# Mutational analysis of a nanobody designed against a Thoeris anti-defense 2-like protein

The target is a Thoeris anti-defense 2-like domain-containing protein from *Streptomyces*, possibly represented here by a single domain. The site spans a helix, several strands and neighbouring loops.

Target sequence: MDFTAALRLLRGGHRLARRSWIQPGKYVYLEPAALCTSPEGTERTLVAHLRFVTADGTVQVGVQPSHAGLLADDWYDVDAEPPGGLAPGPGV

Starting nanobody: EVQLVESGGGLVKPGGSLRLSCAASGFDFDYARMAWFRQAPGKEREFVSKIKYGDTIEYADSVKGRFTISRDNAKNSLYLQMNSLRAEDTAVYYCAREVFSGGKWVDIWGQGTLVTVSS

The predicted pose of the binder on its target:
Amino acid sequence: MDFTAALRLLRGGHRLARRSWIQPGKYVYLEPAALCTSPEGTERTLVAHLRFVTADGTVQVGVQPSHAGLLADDWYDVDAEPPGGLAPGPGV
Amino acid sequence: EVQLVESGGGLVKPGGSLRLSCAASGFDFDYARMAWFRQAPGKEREFVSKIKYGDTIEYADSVKGRFTISRDNAKNSLYLQMNSLRAEDTAVYYCAREVFSGGKWVDIWGQGTLVTVSS
Repeated sequence: MDFTAALRLLRGGHRLARRSWIQPGKYVYLEPAALCTSPEGTERTLVAHLRFVTADGTVQVGVQPSHAGLLADDWYDVDAEPPGGLAPGPGV
Repeated sequence: EVQLVESGGGLVKPGGSLRLSCAASGFDFDYARMAWFRQAPGKEREFVSKIKYGDTIEYADSVKGRFTISRDNAKNSLYLQMNSLRAEDTAVYYCAREVFSGGKWVDIWGQGTLVTVSS
């Protein structure tokens, strides 16, 4: 899928990756906005943001897709049926 | 603020039908992973049905062929059509949104609506 479709799935709470990412276990997800309280008791908003999970399990917070990622069409949902082509059955 | 408000519960006789609705707000509903769960008295909450991107649909075996999940993105609403109702379908029914947050799958629940199937 292209990035426009991938972004809609990210907003839907899905985990997305690119087929060009050779190392397994890499994906992006949208962390929703949350309320928090500062140490001085002030209510703050943690704004919604993207997180990138790297192949070694590190979580990068507040990432942006690269220029290549924005123009890519090789995005897929890591927990669902592959995008495009034949629709897979339950066993694929 | 994310809100899920269930409605359409009530008393119905065995073999009857009921349609549940869930009004959603505070998030992008169109691509959301949405589900119905239920909790009978004294039991754990159990999965009923799920709808995902591309209208991929799953049902619990106990409701297949009797229940139909659907959504209307224009109305930000999730539905559960329940047909051929049985006494064992008596439960509080919950609308849920499934998201990946904090490194795990998390469910955000509505308040629930009571369905009673009785003679």

Structures and the effects of mutations on binding are all computed rather than measured. Numbering is sequential along each chain, not by an antibody scheme, and mutations always refer to the nanobody.

In the starting design, which is the first lead, CDR3 residue Phe100 lies against target Arg15, Tyr27 and Tyr29 and shares a backbone hydrogen bond with target Gly13. Binder Ser101 and Gly102 hydrogen-bond to target Glu31, and binder Trp105 rests on target Asp79. From CDR1 and CDR2, Tyr31 and Tyr53 meet target Leu9.

## Glu58Tyr

Glu58Tyr in CDR2 leaves predicted binding about the same and is not kept. The glutamate has no steady partner, whereas the tyrosine reaches target Pro88, and binder Lys52 gains a hydrogen bond to the backbone of target Asp79. These additions bring no evident benefit.

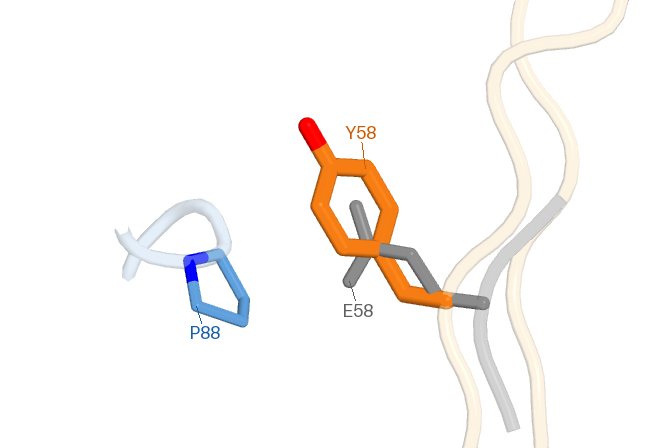
Glu58Tyr beside target Pro88, with the old side chain gray, the new one orange and the target blue. In every panel, a dashed line is a polar contact in that particular model; some don't hold up in repeat predictions, and the text doesn't count them.

## Arg33Tyr/Glu98Asp/Phe100Ile

This triple mutant ranks worse than the current lead. Binder Arg33 originally lies against target His14, while Glu98 only grazes target Gly12. The variant cannot be placed reliably; losing the well-packed ring at 100 is a plausible cause, but is not isolated.

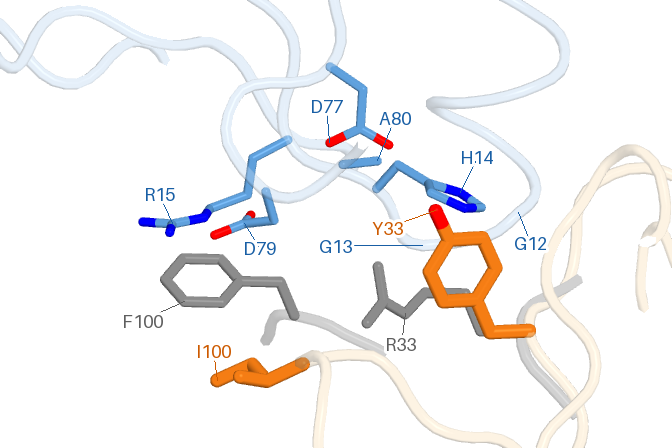
Phe100Ile and Arg33Tyr overlaid on the lead's pose, near target Gly13, His14 and Arg15.

## Thr56Arg

With Thr56Arg, computed binding is essentially unchanged, and the lead stands. The longer CDR2 side chain reaches target Ala80 and hydrogen-bonds to its backbone, where threonine makes no lasting contact. Ordering a flexible arginine may offset that gain.

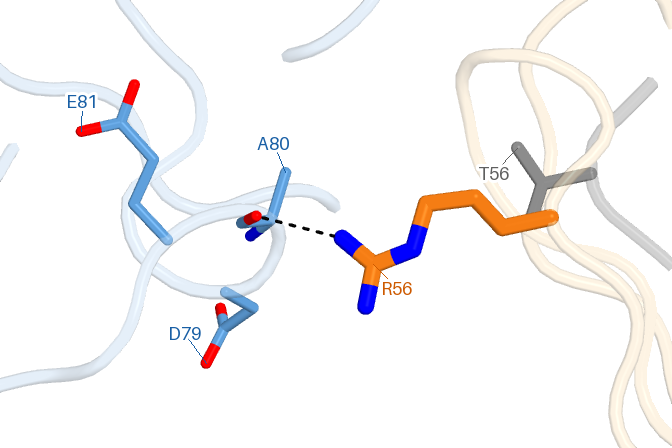
Thr56Arg with target Asp79, Ala80 and Glu81.

## Tyr31His/Val99Asn/Ser101Asn

Together, these mutations weaken predicted binding. They shrink the ring lying on target Arg8 and Leu9, put a polar amide in place of the valine on target Gly13, and replace the serine bonded to target Glu31. The new arrangement is uncertain, and the effects cannot be separated.

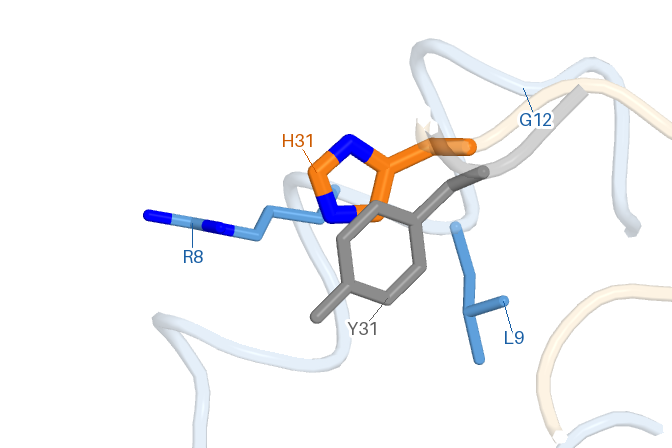
Tyr31His superimposed on the lead's pose, with target Arg8, Leu9 and Gly12.

## Trp105Gly

Trp105Gly is predicted to destabilize the complex. Glycine removes the indole that covers target Asp79 and may also loosen CDR3, although no dependable model shows the result.

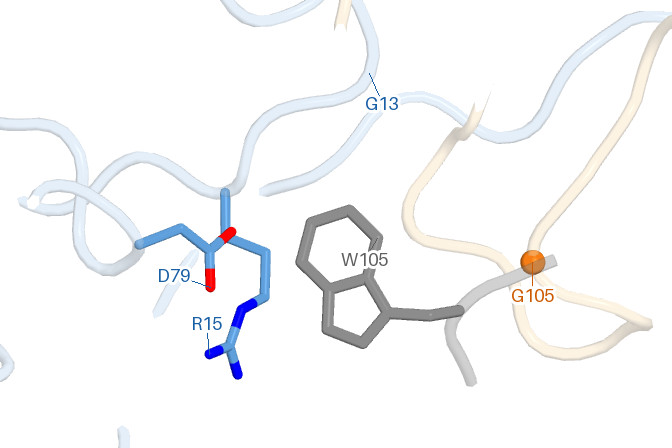
Trp105Gly with target Gly13, Arg15 and Asp79.

## Ser101Ala

Ser101Ala ranks level with the current lead and is not adopted in this round. Its placement is uncertain, but alanine lacks the hydroxyl that bonds to target Glu31, suggesting that this bond contributes little.

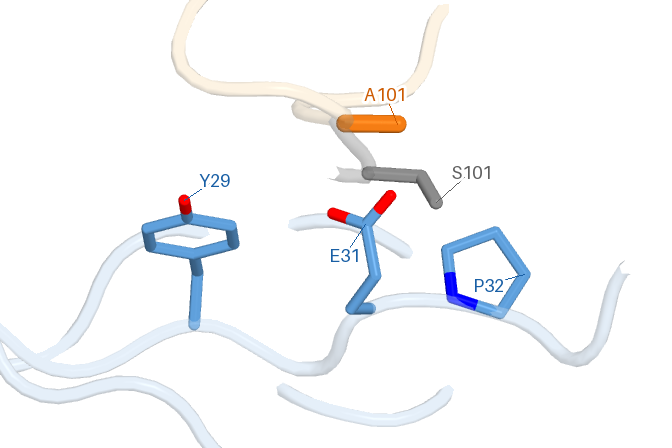
Ser101Ala near target Tyr29, Glu31 and Pro32.

## Trp105Lys

Computed binding goes down with Trp105Lys. Lysine could in principle pair with target Asp79, but no reliable geometry emerges. Since glycine also falls short, the position probably benefits from tryptophan's broad surface, which a positive charge does not replace.

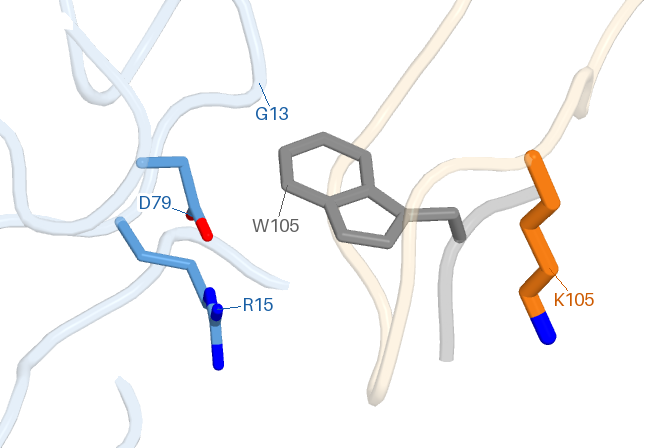
Trp105Lys overlaid on the lead's pose, near target Gly13, Arg15 and Asp79.

## Phe100Val/Ser101Gln/Gly102Trp

Replacing these consecutive CDR3 residues gives a design that ranks worse. The original segment bonds to target Gly13 and Glu31, while the new contacts are unresolved. Either losing the phenyl ring or crowding the glycine position could disturb the loop, and glutamine may contribute too.

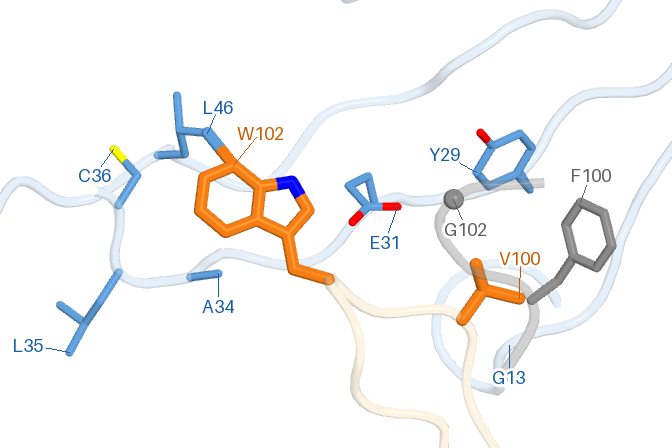
Phe100Val and Gly102Trp among target residues including Gly13, Tyr29 and Glu31.

## Asp28Tyr/Tyr53Val/Phe100Trp

Predicted binding is weaker for this combination. Binder Asp28 has no steady contact to lose, but Tyr53 lies on target Leu9, and tryptophan may fit poorly where Phe100 sits. Without a trustworthy structure, the cause remains open.

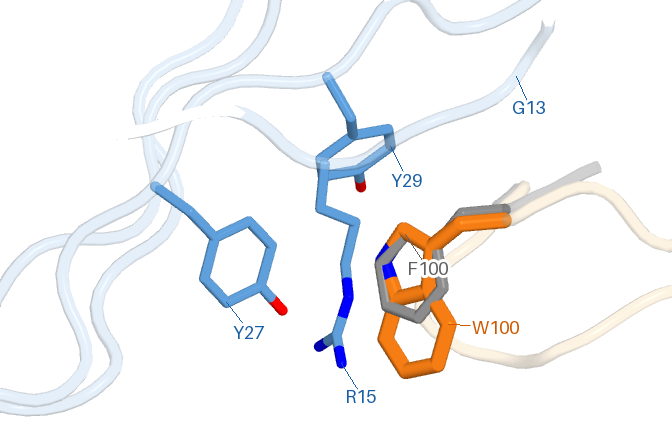
Phe100Trp with target Gly13, Arg15, Tyr27 and Tyr29.

## Val99Leu

Val99Leu ranks better and becomes the current lead. Valine contacts target Gly13, whereas the longer leucine reaches target Pro32. Nonpolar contact with the proline ring plausibly outweighs the loss of a hydrogen bond from binder Arg97 to the backbone of target Arg11.

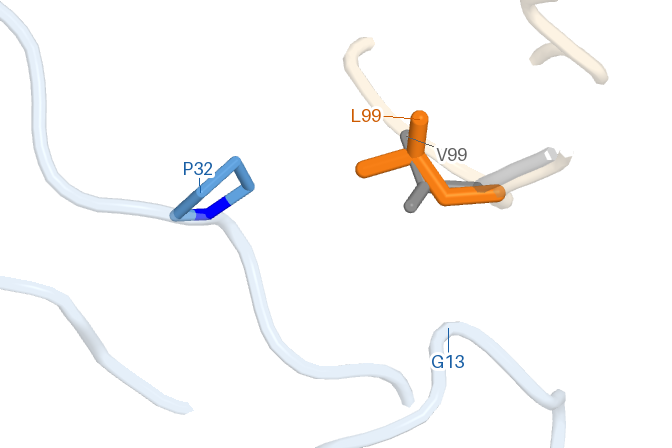
Val99Leu with target Gly13 and Pro32.

## Asp28Pro/Ala32Ser/Glu58Tyr

These mutations make no appreciable difference to computed binding and are set aside. In the current lead, binder Asp28 forms a salt bridge with target Arg11; proline keeps the contact but not the charge pair. Binder Tyr58 hydrogen-bonds to target Glu81, and Ser32, like alanine, only brushes target Gly12. Elsewhere, binder Arg97 regains its bond and Trp105 loses contact with target Arg15, so gains and losses may cancel.

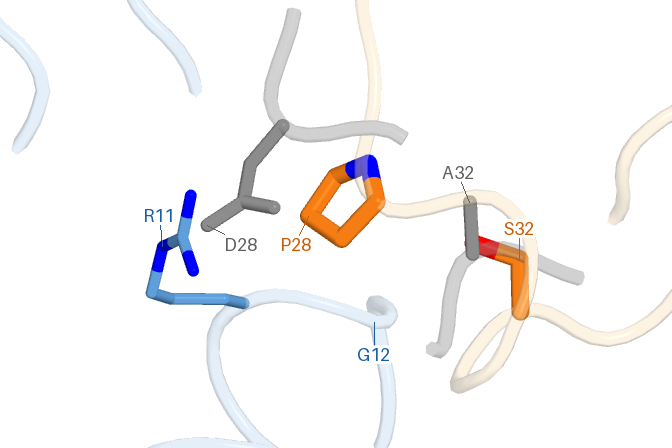
Asp28Pro and Ala32Ser near target Arg11 and Gly12.

## Lys52Arg/Ser101Ala/Asp107Tyr

This set is predicted to stabilize the complex and is carried forward. Unlike the unengaged lysine, binder Arg52 forms a salt bridge with target Asp77 and bonds to the backbone of target Asp79, as suits a guanidinium group with several donors. Binder Tyr53 also gains a hydrogen bond to that Asp77.

Binder Ala101 trades the bond to target Glu31 for contact with Pro32, binder Asp28 loses its packing against target Arg11, and position 107 still has no steady partner. Arg52 is the likeliest contributor, though it is not tested alone.

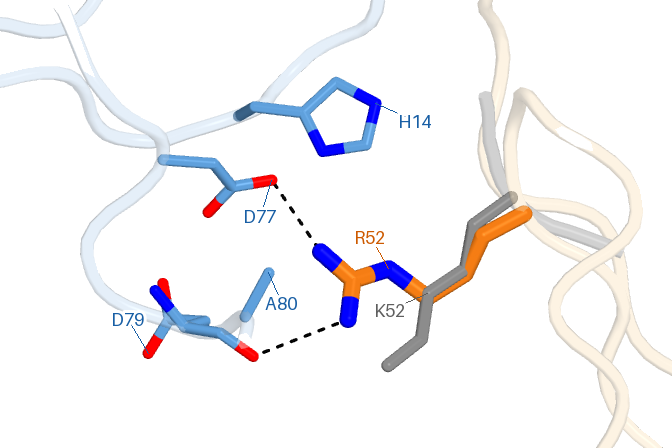
Lys52Arg with target His14, Asp77, Asp79 and Ala80.

## Tyr53Gln/Leu99Tyr/Gly102Ile

The variant carrying these mutations ranks worse. Binder Gln53 still touches target Leu9 but gives up target His14 and Asp77, and the Arg52 salt bridge disappears. In CDR3, Tyr99 spans target Gly13 and Pro32, Ala101 leaves that proline, and Ile102 retains the backbone bond to target Glu31. The losses around target Asp77 may outweigh a new backbone bond between binder Arg33 and target Gly12.

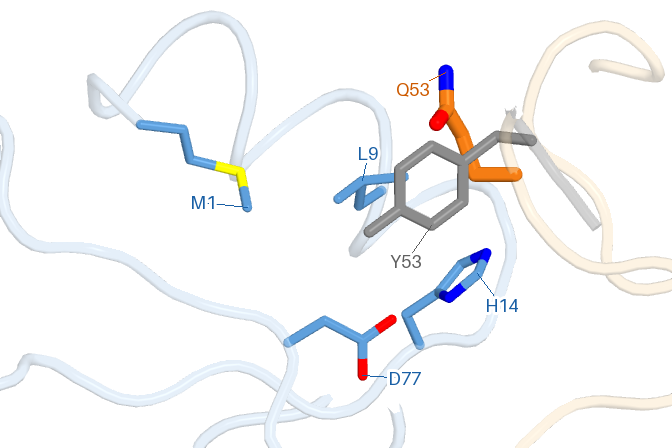
Tyr53Gln with target Met1, Leu9, His14 and Asp77.

## Tyr31Glu/Arg52Tyr/Trp105Lys

Predicted binding is far weaker in this round. Each CDR loses an engaged residue: Tyr31 on target Arg8 and Leu9, Arg52 on target Asp77, and Trp105 on target Arg15 and Asp79. The resulting complex is too uncertain to interpret. Trp105Lys is unfavorable alone in the starting design, but its share here is unknown.

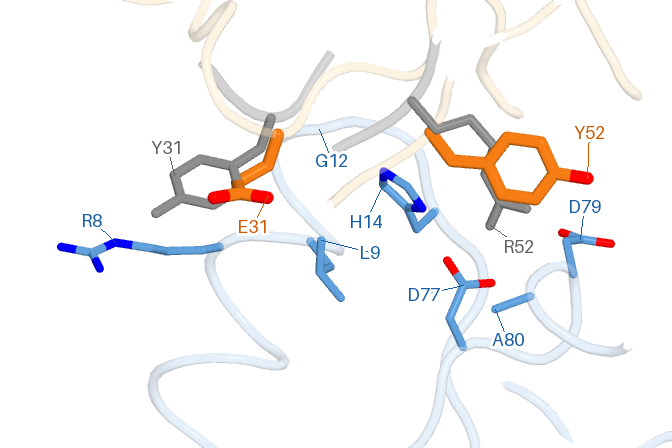
Tyr31Glu and Arg52Tyr near target Arg8, Leu9, Asp77 and Asp79.

## Glu98His

Computed binding goes up with Glu98His, which joins the lead. Both residues skim target Gly12, but histidine also lightly touches target Gly91 and Val92, and binder Asp28 again lies against target Arg11. Such modest contacts hardly explain the gain; removing a negative charge may help.

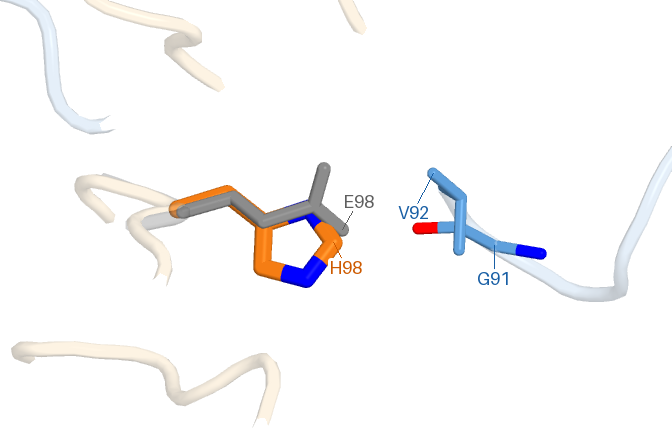
Glu98His beside target Gly91 and Val92.

## His98Val

His98Val ranks worse, so histidine stays. Valine no longer reaches target Gly91 or Val92, and binder Asp28 loses its packing against target Arg11, although binder Arg52 now touches target Ala80. Because valine is uncharged, histidine's advantage may involve reach or polarity beyond charge removal.

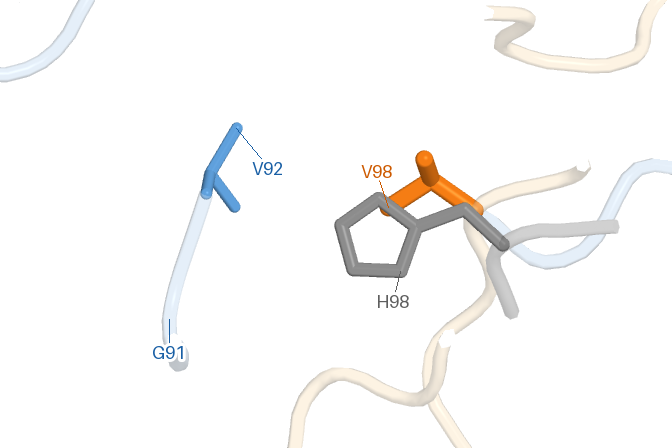
His98Val beside target Gly91 and Val92.

## Ala32Ser/Thr56Arg/Glu58Tyr

Predicted binding is stronger with this combination, which becomes the lead. Previously unengaged CDR2 positions now converge on target Glu81: Arg56 bonds to its backbone, while Tyr58 hydrogen-bonds to it and lies against target Leu86 and Pro88. Binder Ser32 remains marginal at target Gly12. Binder Trp105 adds contact with target His14 and a bond to Asp79, while binder Tyr31 loses its backbone bond to that histidine.

Thr56Arg and Glu58Tyr are each neutral in the starting design, so the gain may depend on the combination or on the mutations acquired since.

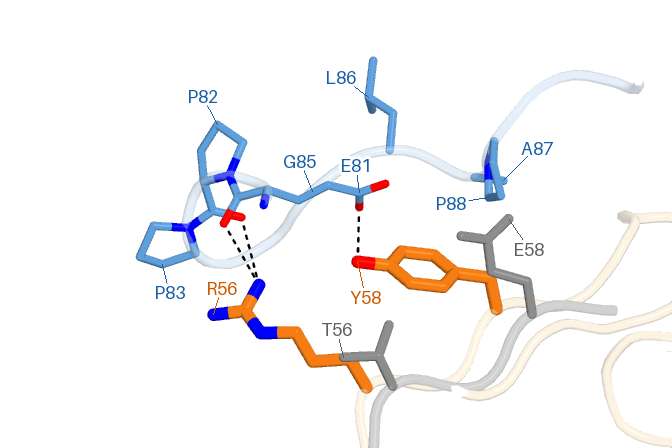
Glu58Tyr and Thr56Arg along the target loop containing Glu81, Leu86 and Pro88.

## The resulting design and the target's preferences

The best design carries Ala32Ser/Lys52Arg/Thr56Arg/Glu58Tyr/Glu98His/Val99Leu/Ser101Ala/Asp107Tyr. It ranks far better than the start, and its interface is confidently predicted.

Final sequence: EVQLVESGGGLVKPGGSLRLSCAASGFDFDYSRMAWFRQAPGKEREFVSKIRYGDRIYYADSVKGRFTISRDNAKNSLYLQMNSLRAEDTAVYYCARHLFAGGKWVYIWGQGTLVTVSS

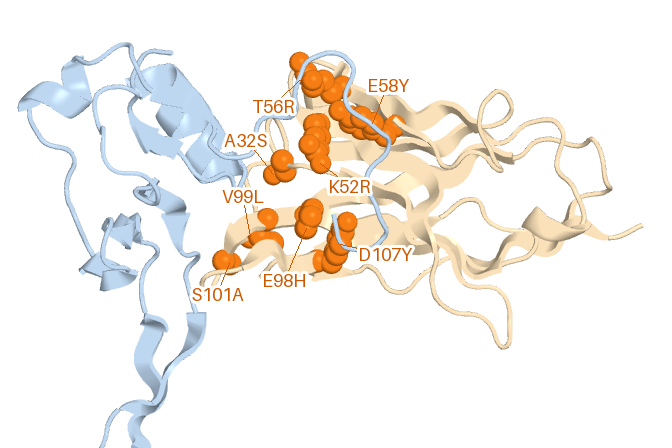
The final complex, with the target pale blue, the binder pale orange and the mutated side chains as orange spheres.

The predictions favor a binder that retains its aromatic contacts: Phe100 against target Arg15, Tyr27 and Tyr29, Tyr31 and Tyr53 around target Leu9, and Trp105 over target His14 and Asp79. Of these, only Trp105 is tested individually. In CDR3, single mutations also support leucine at 99 and histidine at 98, although Leu99's contact with target Pro32 is not evident in the final model. Position 101 accepts serine or alanine.

The target's acidic stretch appears to prefer hydrogen-bond donors from CDR2, namely arginines at 52 and 56 and tyrosines at 53 and 58. In the final model, binder Tyr53 holds target Asp77, while binder Arg52 shifts its salt bridge to target Glu81. The predictions argue against glycine or lysine at 105, valine in place of His98, and combinations that replace binder Tyr31, Tyr53, Phe100 or Gly102.